The binder covers a broad, largely hydrophobic surface of LolA, a lipoprotein carrier from Amphritea, formed by beta strands and neighbouring helices and edged with polar residues.

Target sequence: MVFSTVAWSADYKLLESLTTAPETLHGQFTQVKFVQALDARFESSGRFDYQRDRSIRWHTLKPIDNLLTLTPRSISNQQGDTVLSRLDSQDNPVVAVFSDIFFGVMTAQWQTLADYFEMDVQGSKQHWTVTLSPIDQNVAQVVARVELSGDELLRKVLLFEATGDQTTIMFLDPQP

Starting binder, a 75-residue minibinder: MKSIDEKLDEIVEQIRITEAMILDFMERFVENRIKNSGGGGDDDDKKFLKAIRKFKRELRKSYRAKLKEILEEEQ

In silico complex, binder last:
């Protein structure tokens, strides 16, 4: 019998040593979604910024302007000054689940992500990859797996959806 | 031959921006939770699902209106 608590924490601890999440970050993104049933790709792009424990703003500029704002407890969506929707974790805990996952990925909160995913980590600070495989039953019904890669910062997200669709997000020109 | 309105309806059905994807994921997540509880009486989940569906309709409506403006300006 191997007695090692270090082995249980090593996967996200390794990621913590390979990755950096500044207190603030802003940059650009591109997104391509492949819809398997249509054999078609849909492109979007925009800008993002975050304040690590407080907020993420995801601002799609093409094809249409849309601002998504996430906090640990809420998700809101607006076009211009018009708020189209606001969802709060007090109304349903699913909001916090998706905020945990989105913040975890975007701001390198690997310990939080370990509550929902098993992690397979490879590489170095100059080029790391991680595969996230859901262990939470409800997450698994939506997400088949997530593949992340980067250099000290996150550069690419590849989402494999339970539907068979794929989404690729690339991050460009990050500035603290 | 398709009208502008028919083209817009087809384009809106294909909207896959992150905001719409998050609403779709939450919808499926809550629908599955209701199903796994035997379709029981968790009124908070049913109320929340109704709210998600309303927000999806609002997003699609706003998106359609903006696309129509853009297509008409490009003429």
């Amino acid at each position: 019998m191997v007695f090692s608590t270090v082995a249980w924490s090593a996967d996200y601890k390794l990621l913590e040593s390979l990755t950096t999440a500044p207190e603030t970050l802003h940059g650009q993104f591109t997104q391509v979604k492949f819809v398997q049933a249509l054999d078609a790709r849909f492109e979007s792009s925009g800008r993002f910024d975050y304040q690590r424990d407080r907020s993420i703003r995801w601002h799609t500029l093409k094809p249409i302007d849309n601002l998504l704002t996430l906090t640990p407890r809420s998700i809101s969506n607006q076009q211009g000054d018009t708020v189209l929707s606001r969802l709060d974790s007090q109304d349903n805990p699913v909001v916090a689940v998706f905020s945990d996952i989105f913040f975890g990925v975007m701001t390198a909160q690997w310990q939080t992500l370990a509550d929902y995913f098993e992690m397979d980590v490879q590489g170095s600070k100059q080029h790391w990859t991680v595969t996230l495989s859901p262990i939470d039953q409800n997450v698994a019904q939506v997400v088949a797996r997530v593949e992340l890669s980067g250099d000290e910062l996150l550069r690419k997200v590849l989402l494999f959806e339970a539907t068979g669709d794929q989404t690729t997000i690339m991050f460009l020109d990050p500035q603290p | 031959m398709k009208s502008i309105d028919e083209k817009l309806d087809e384009i809106v059905e294909q909207i896959r921006i992150t905001e719409a994807m998050i609403l779709d994921f939450m919808e499926r997540f809550v629908e599955n939770r209701i199903k796994n509880s035997g379709g029981g009486g968790d009124d908070d989940d049913k109320k929340f699902l109704k709210a998600i569906r309303k927000f999806k309709r609002e997003l699609r409506k706003s998106y359609r209106a903006k696309l129509k403006e853009i297509l008409e300006e490009e003429q």

The binder's second helix lies along target Trp58, Leu68, Phe98 and Phe102, while its third reaches target Ile64, Leu87 and Asn92. All structures and binding effects here are model predictions, and experiments might show otherwise.

## Variant 1: E19D+R28Y

In the binder's second helix, Glu19 hydrogen-bonds to target Thr60, and Arg28 forms a salt bridge with target Glu161. The predicted effect is negative. Asp19 bonds to target Asn66 and Asn77 instead, while Tyr28 keeps contact with target Val142 but cannot form the salt bridge. Either loss could be responsible.

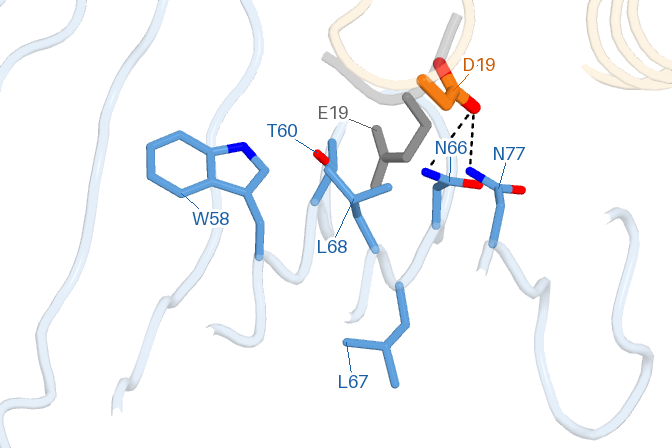
E19D near target Thr60, Asn66 and Asn77, with the old side chain gray, the new one orange and target residues blue. These views use one predicted model apiece and draw its polar contacts as dashes; only those that persist from model to model count as bonds in the text.

## Variant 2: F29V+V30F

Further along that helix, Phe29 rests against target Val94, Val97, Phe98, Asn138 and Val139, and Val30 touches Val94. This variant is predicted to bind far worse. No reliable pose emerges, so contacts cannot explain the result, though moving the ring one position may spoil the fit.

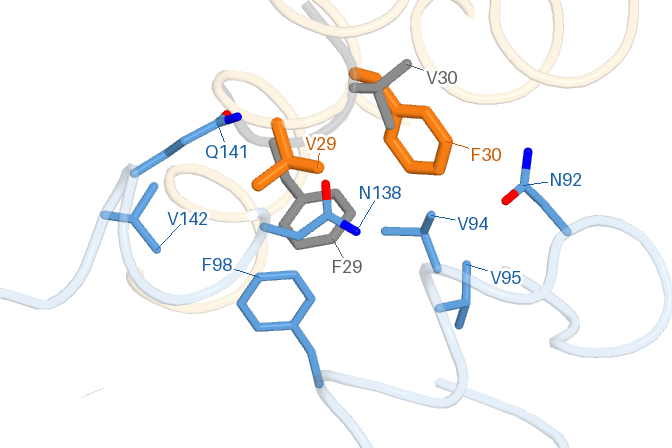
F29V+V30F with target Val94, Phe98 and Asn138.

## Variant 3: I17A

Ile17, in the loop before the binder's second helix, contacts target Asn66. With alanine, the predicted effect is positive, and I17A enters the parent sequence. Ala17 only grazes the target, while binder Ile15 gains contact with target Phe42. A smaller side chain may let the loop settle more comfortably.

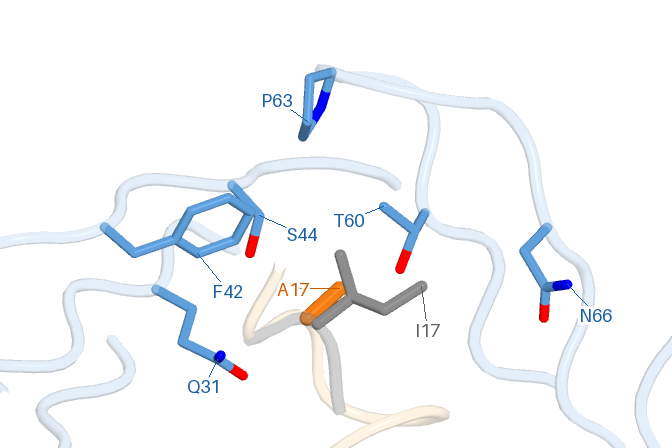
I17A with target Gln31, Phe42, Thr60 and Asn66.

## Variant 4: F29S

Binder Phe29 now sits among target Val94, Phe98, Asn138, Val139 and Val142. The serine variant is predicted to bind worse. Ser29 hardly reaches these neighbours, suggesting that this mostly nonpolar patch needs a larger side chain to cover it.

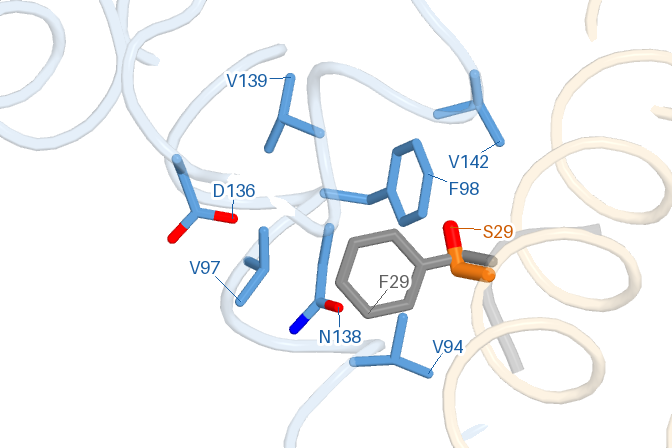
F29S with target Val94, Phe98, Val139 and Val142.

## Variant 5: R28D+K66Y

Binder Arg28 pairs with target Glu161, and Lys66, in the third helix, leans on target Ile64. The predicted effect is strongly negative. Tyr66 still touches Ile64, but Asp28 replaces the salt bridge with a like charge. Repulsion is a plausible cause, although the edits are not separated.

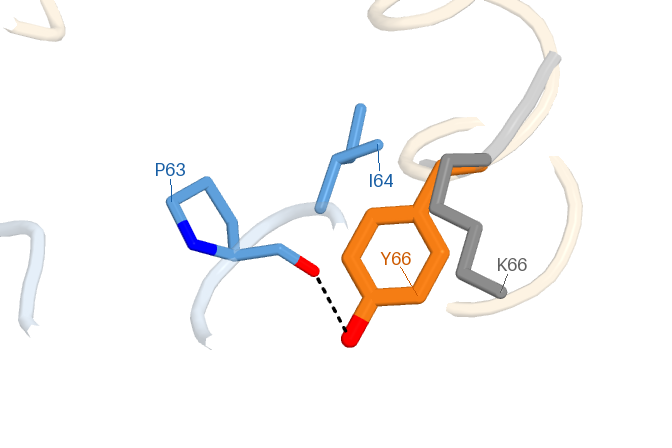
K66Y near target Pro63 and Ile64, with the old binder overlaid on the new pose.

## Variant 6: E19R+L59A

Binder Glu19 bonds to target Thr60 and lies against Asn66 and Leu68; third-helix Leu59 just brushes target Asn66 and Leu84. Predicted binding is far worse. Arg19 loses the hydrogen bond and makes little contact, and Ala59 has no stable partner. Arginine may fit this polar site poorly, but removing leucine could also unsettle the binder's fold.

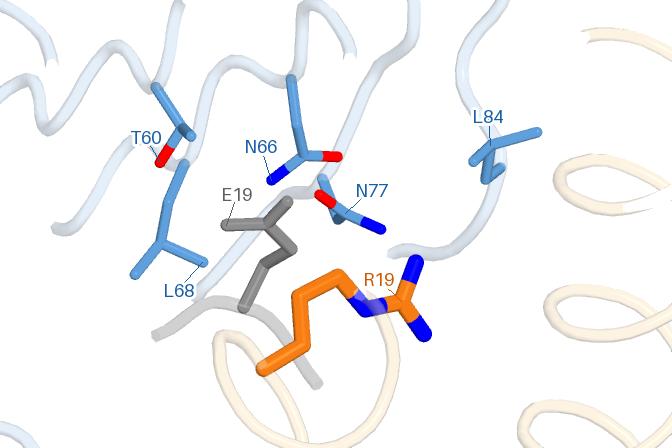
E19R with target Thr60, Asn66 and Leu68.

## Variant 7: S62A

Ser62, in the binder's third helix, hydrogen-bonds to target Gln79 and touches Leu84. The predicted effect is neutral, and the parent sequence keeps serine. Ala62 retains the Leu84 contact without the hydrogen bond, which therefore seems to contribute little.

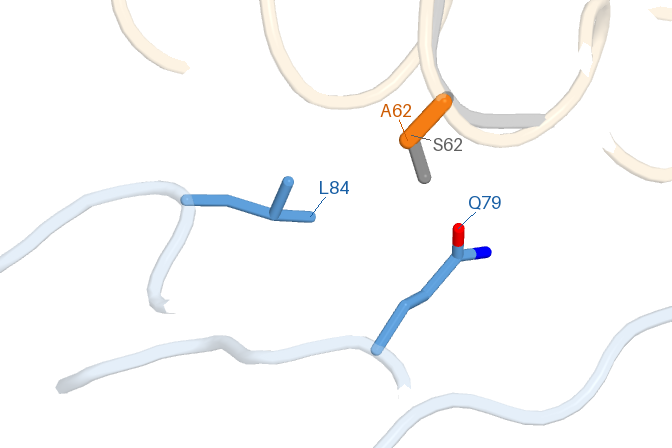
S62A with target Gln79 and Leu84.

## Variant 8: A17Q+S62G

Binder Ala17 makes only glancing contacts, while Ser62 meets target Gln79 and Leu84. The pair is predicted to bind worse. Gln17 reaches target Val35 and Phe42, but binder Arg16 loses its backbone hydrogen bond to target Gln31. Gly62 gives up Leu84. A displaced loop or a helix loosened by glycine could explain the result.

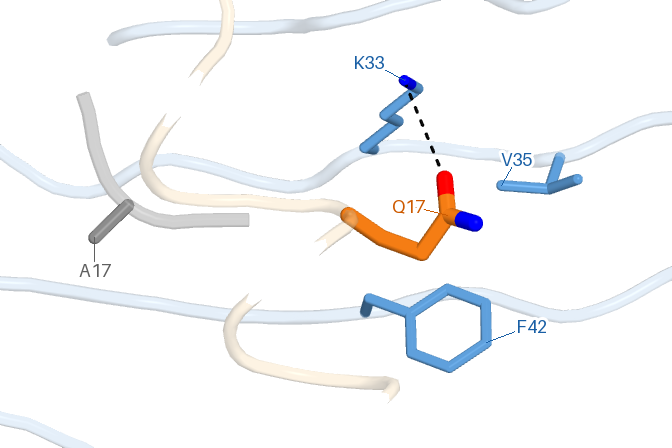
A17Q near target Lys33, Val35 and Phe42, with the old binder overlaid on the new pose.

## Variant 9: F25P+Y63W

Second-helix Phe25 covers target Phe98, Leu159 and Glu161, and third-helix Tyr63 touches target Ile64. Here the predicted effect is negative. Trp63 adds contact with target Asn66, while Pro25 touches Phe98 and Val142 but loses Leu159 and Glu161. Proline removes a broad ring and a backbone hydrogen-bond donor, making it the likelier culprit.

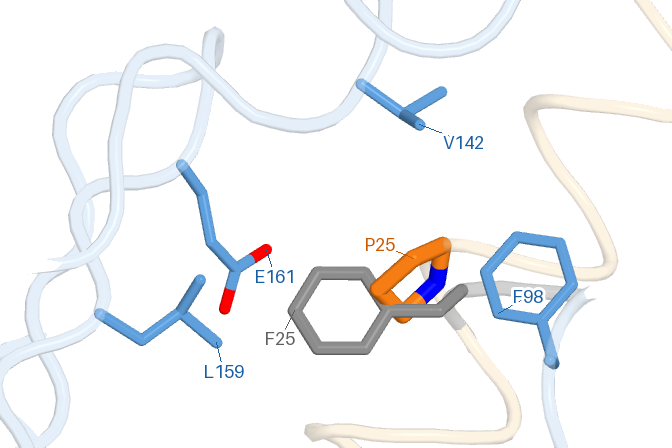
F25P with target Phe98, Val142, Leu159 and Glu161.

## Variant 10: F55L+S62P

In the binder's third helix, Phe55 lies along target Ser85, Arg86 and Leu87, and Ser62 contacts target Gln79 and Leu84. The variant is predicted to bind worse. Leu55 stays on much the same strand surface, whereas Pro62 shifts to target Ile64. Proline may distort the helix, though neither edit is tested alone.

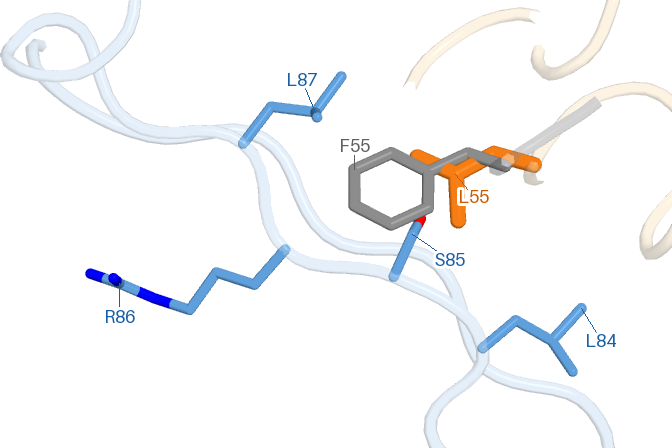
F55L with target Leu84, Ser85, Arg86 and Leu87.

## Variant 11: E19K+L67A

Binder Glu19 bonds to target Thr60, and third-helix Leu67 rests on target Ile64. A large negative effect is predicted. Lys19 trades the Thr60 bond for one to the Ile64 backbone, and Ala67 scarcely reaches Ile64. Both the altered polar pairing and the lost hydrophobic cover may matter.

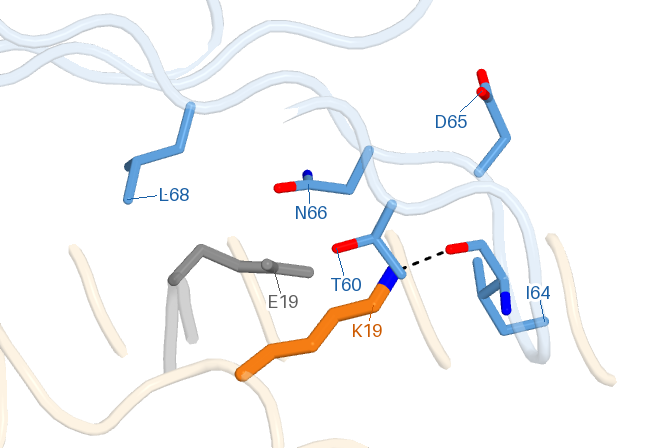
E19K with target Thr60, Ile64 and Asn66.

## Variant 12: F48R+K66R

In the binder's third helix, Phe48 contacts target Leu87, Asn92, Val94 and Val95, while Lys66 touches target Ile64. This combination is predicted to bind better, and both edits join the parent sequence. Arg48 hydrogen-bonds to the backbone of target Asp91 and, through its own backbone, to Asn92. Arg66 adds a salt bridge with target Asp65. Both arginines appear to suit these polar loops, but their shares of the gain are unknown.

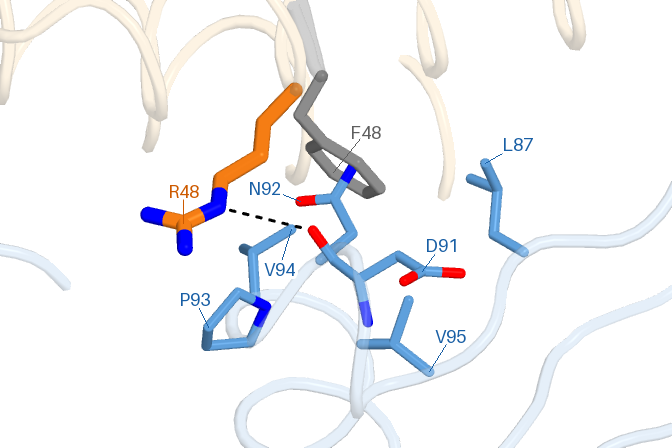
F48R with target Leu87, Asp91, Asn92 and Pro93.

## Variant 13: T18R+R48F

Thr18, at the start of the binder's second helix, hydrogen-bonds to target Gln31 and Trp58 and touches Phe102. Binder Arg48 bonds to target Asp91 and Asn92. The predicted effect is negative. Arg18 keeps a backbone bond to Gln31 but turns toward target Lys33 and Phe42, while Phe48 resumes its earlier packing. Lost hydrogen bonds at either site could account for this.

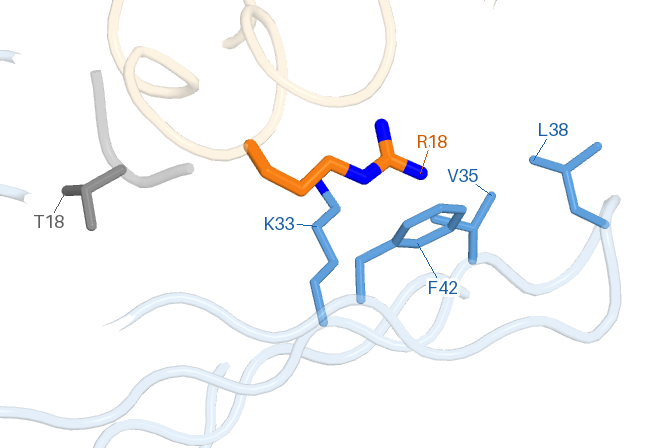
T18R near target Lys33 and Phe42, with the old binder overlaid on the new pose.

## Variant 14: F29Y+F55A

Binder Phe29 covers target Val94, Val97, Phe98, Asn138 and Val139, and Phe55 spreads across the target strands, from Ile75 and Asn77 to Leu87. Predicted binding is better, so the parent sequence takes both edits. Tyr29 preserves most of the ring's contacts, Ala55 touches only Leu87, and binder Ile22 gains contact with target Leu68. Less bulk at position 55 may help the helices settle, but the contacts offer no clear explanation.

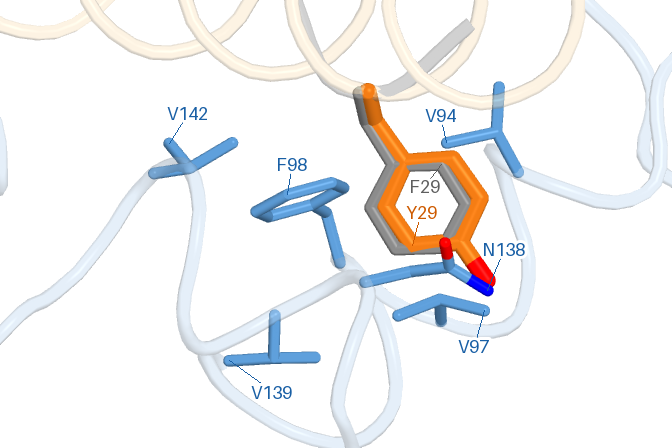
F29Y with target Val94, Val97, Phe98 and Asn138.

## Variant 15: T18R

Binder Thr18 still bonds to target Gln31 and Trp58 and touches Phe102. With this edit alone, the design is predicted to bind far worse. Arg18 bonds to target Ser44 but abandons Trp58 and Phe102, and binder Arg16 loses its backbone bond to Gln31. Arginine is probably too long for threonine's niche, and may also explain the decline in variant 13.

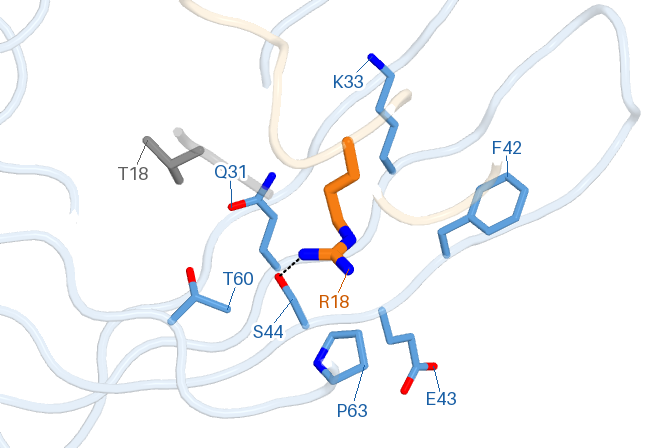
T18R near target Gln31, Lys33, Phe42 and Ser44, with the old binder overlaid on the new pose.

## What the target wants

The best design is variant 14, carrying I17A+F29Y+F48R+F55A+K66R. It has a confidently modelled interface and is predicted to bind far better than the start.

Final sequence: MKSIDEKLDEIVEQIRATEAMILDFMERYVENRIKNSGGGGDDDDKKRLKAIRKAKRELRKSYRARLKEILEEEQ

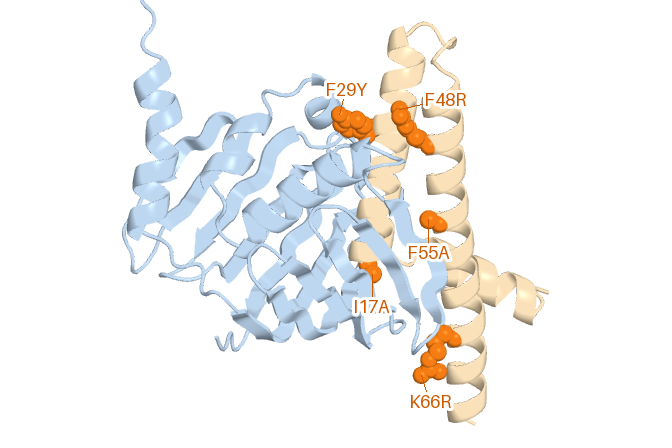
The final complex, with the target pale blue, the binder pale orange and side chains that differ from the start as orange spheres.

The predictions favor a hydrophobic face on the binder's second helix, with Ile22, Phe25, Met26 and an aromatic ring at 29 surrounding target Phe98. Single edits give the clearest guidance: alanine over isoleucine at binder position 17, compact, hydrogen-bonding threonine over arginine at 18, and a ring over serine at 29. Position 62 accepts serine or alanine.

Paired edits suggest keeping binder Glu19 for target Thr60, Arg28 for target Glu161 and Leu67 for target Ile64. They also favor arginines at binder positions 48 and 66, facing the target's Asp91 and Asp65 loops, and allow alanine at 55. On the same, less direct evidence, the predictions disfavor a positive charge at 19, a negative charge at 28, and proline or glycine within the binding helices.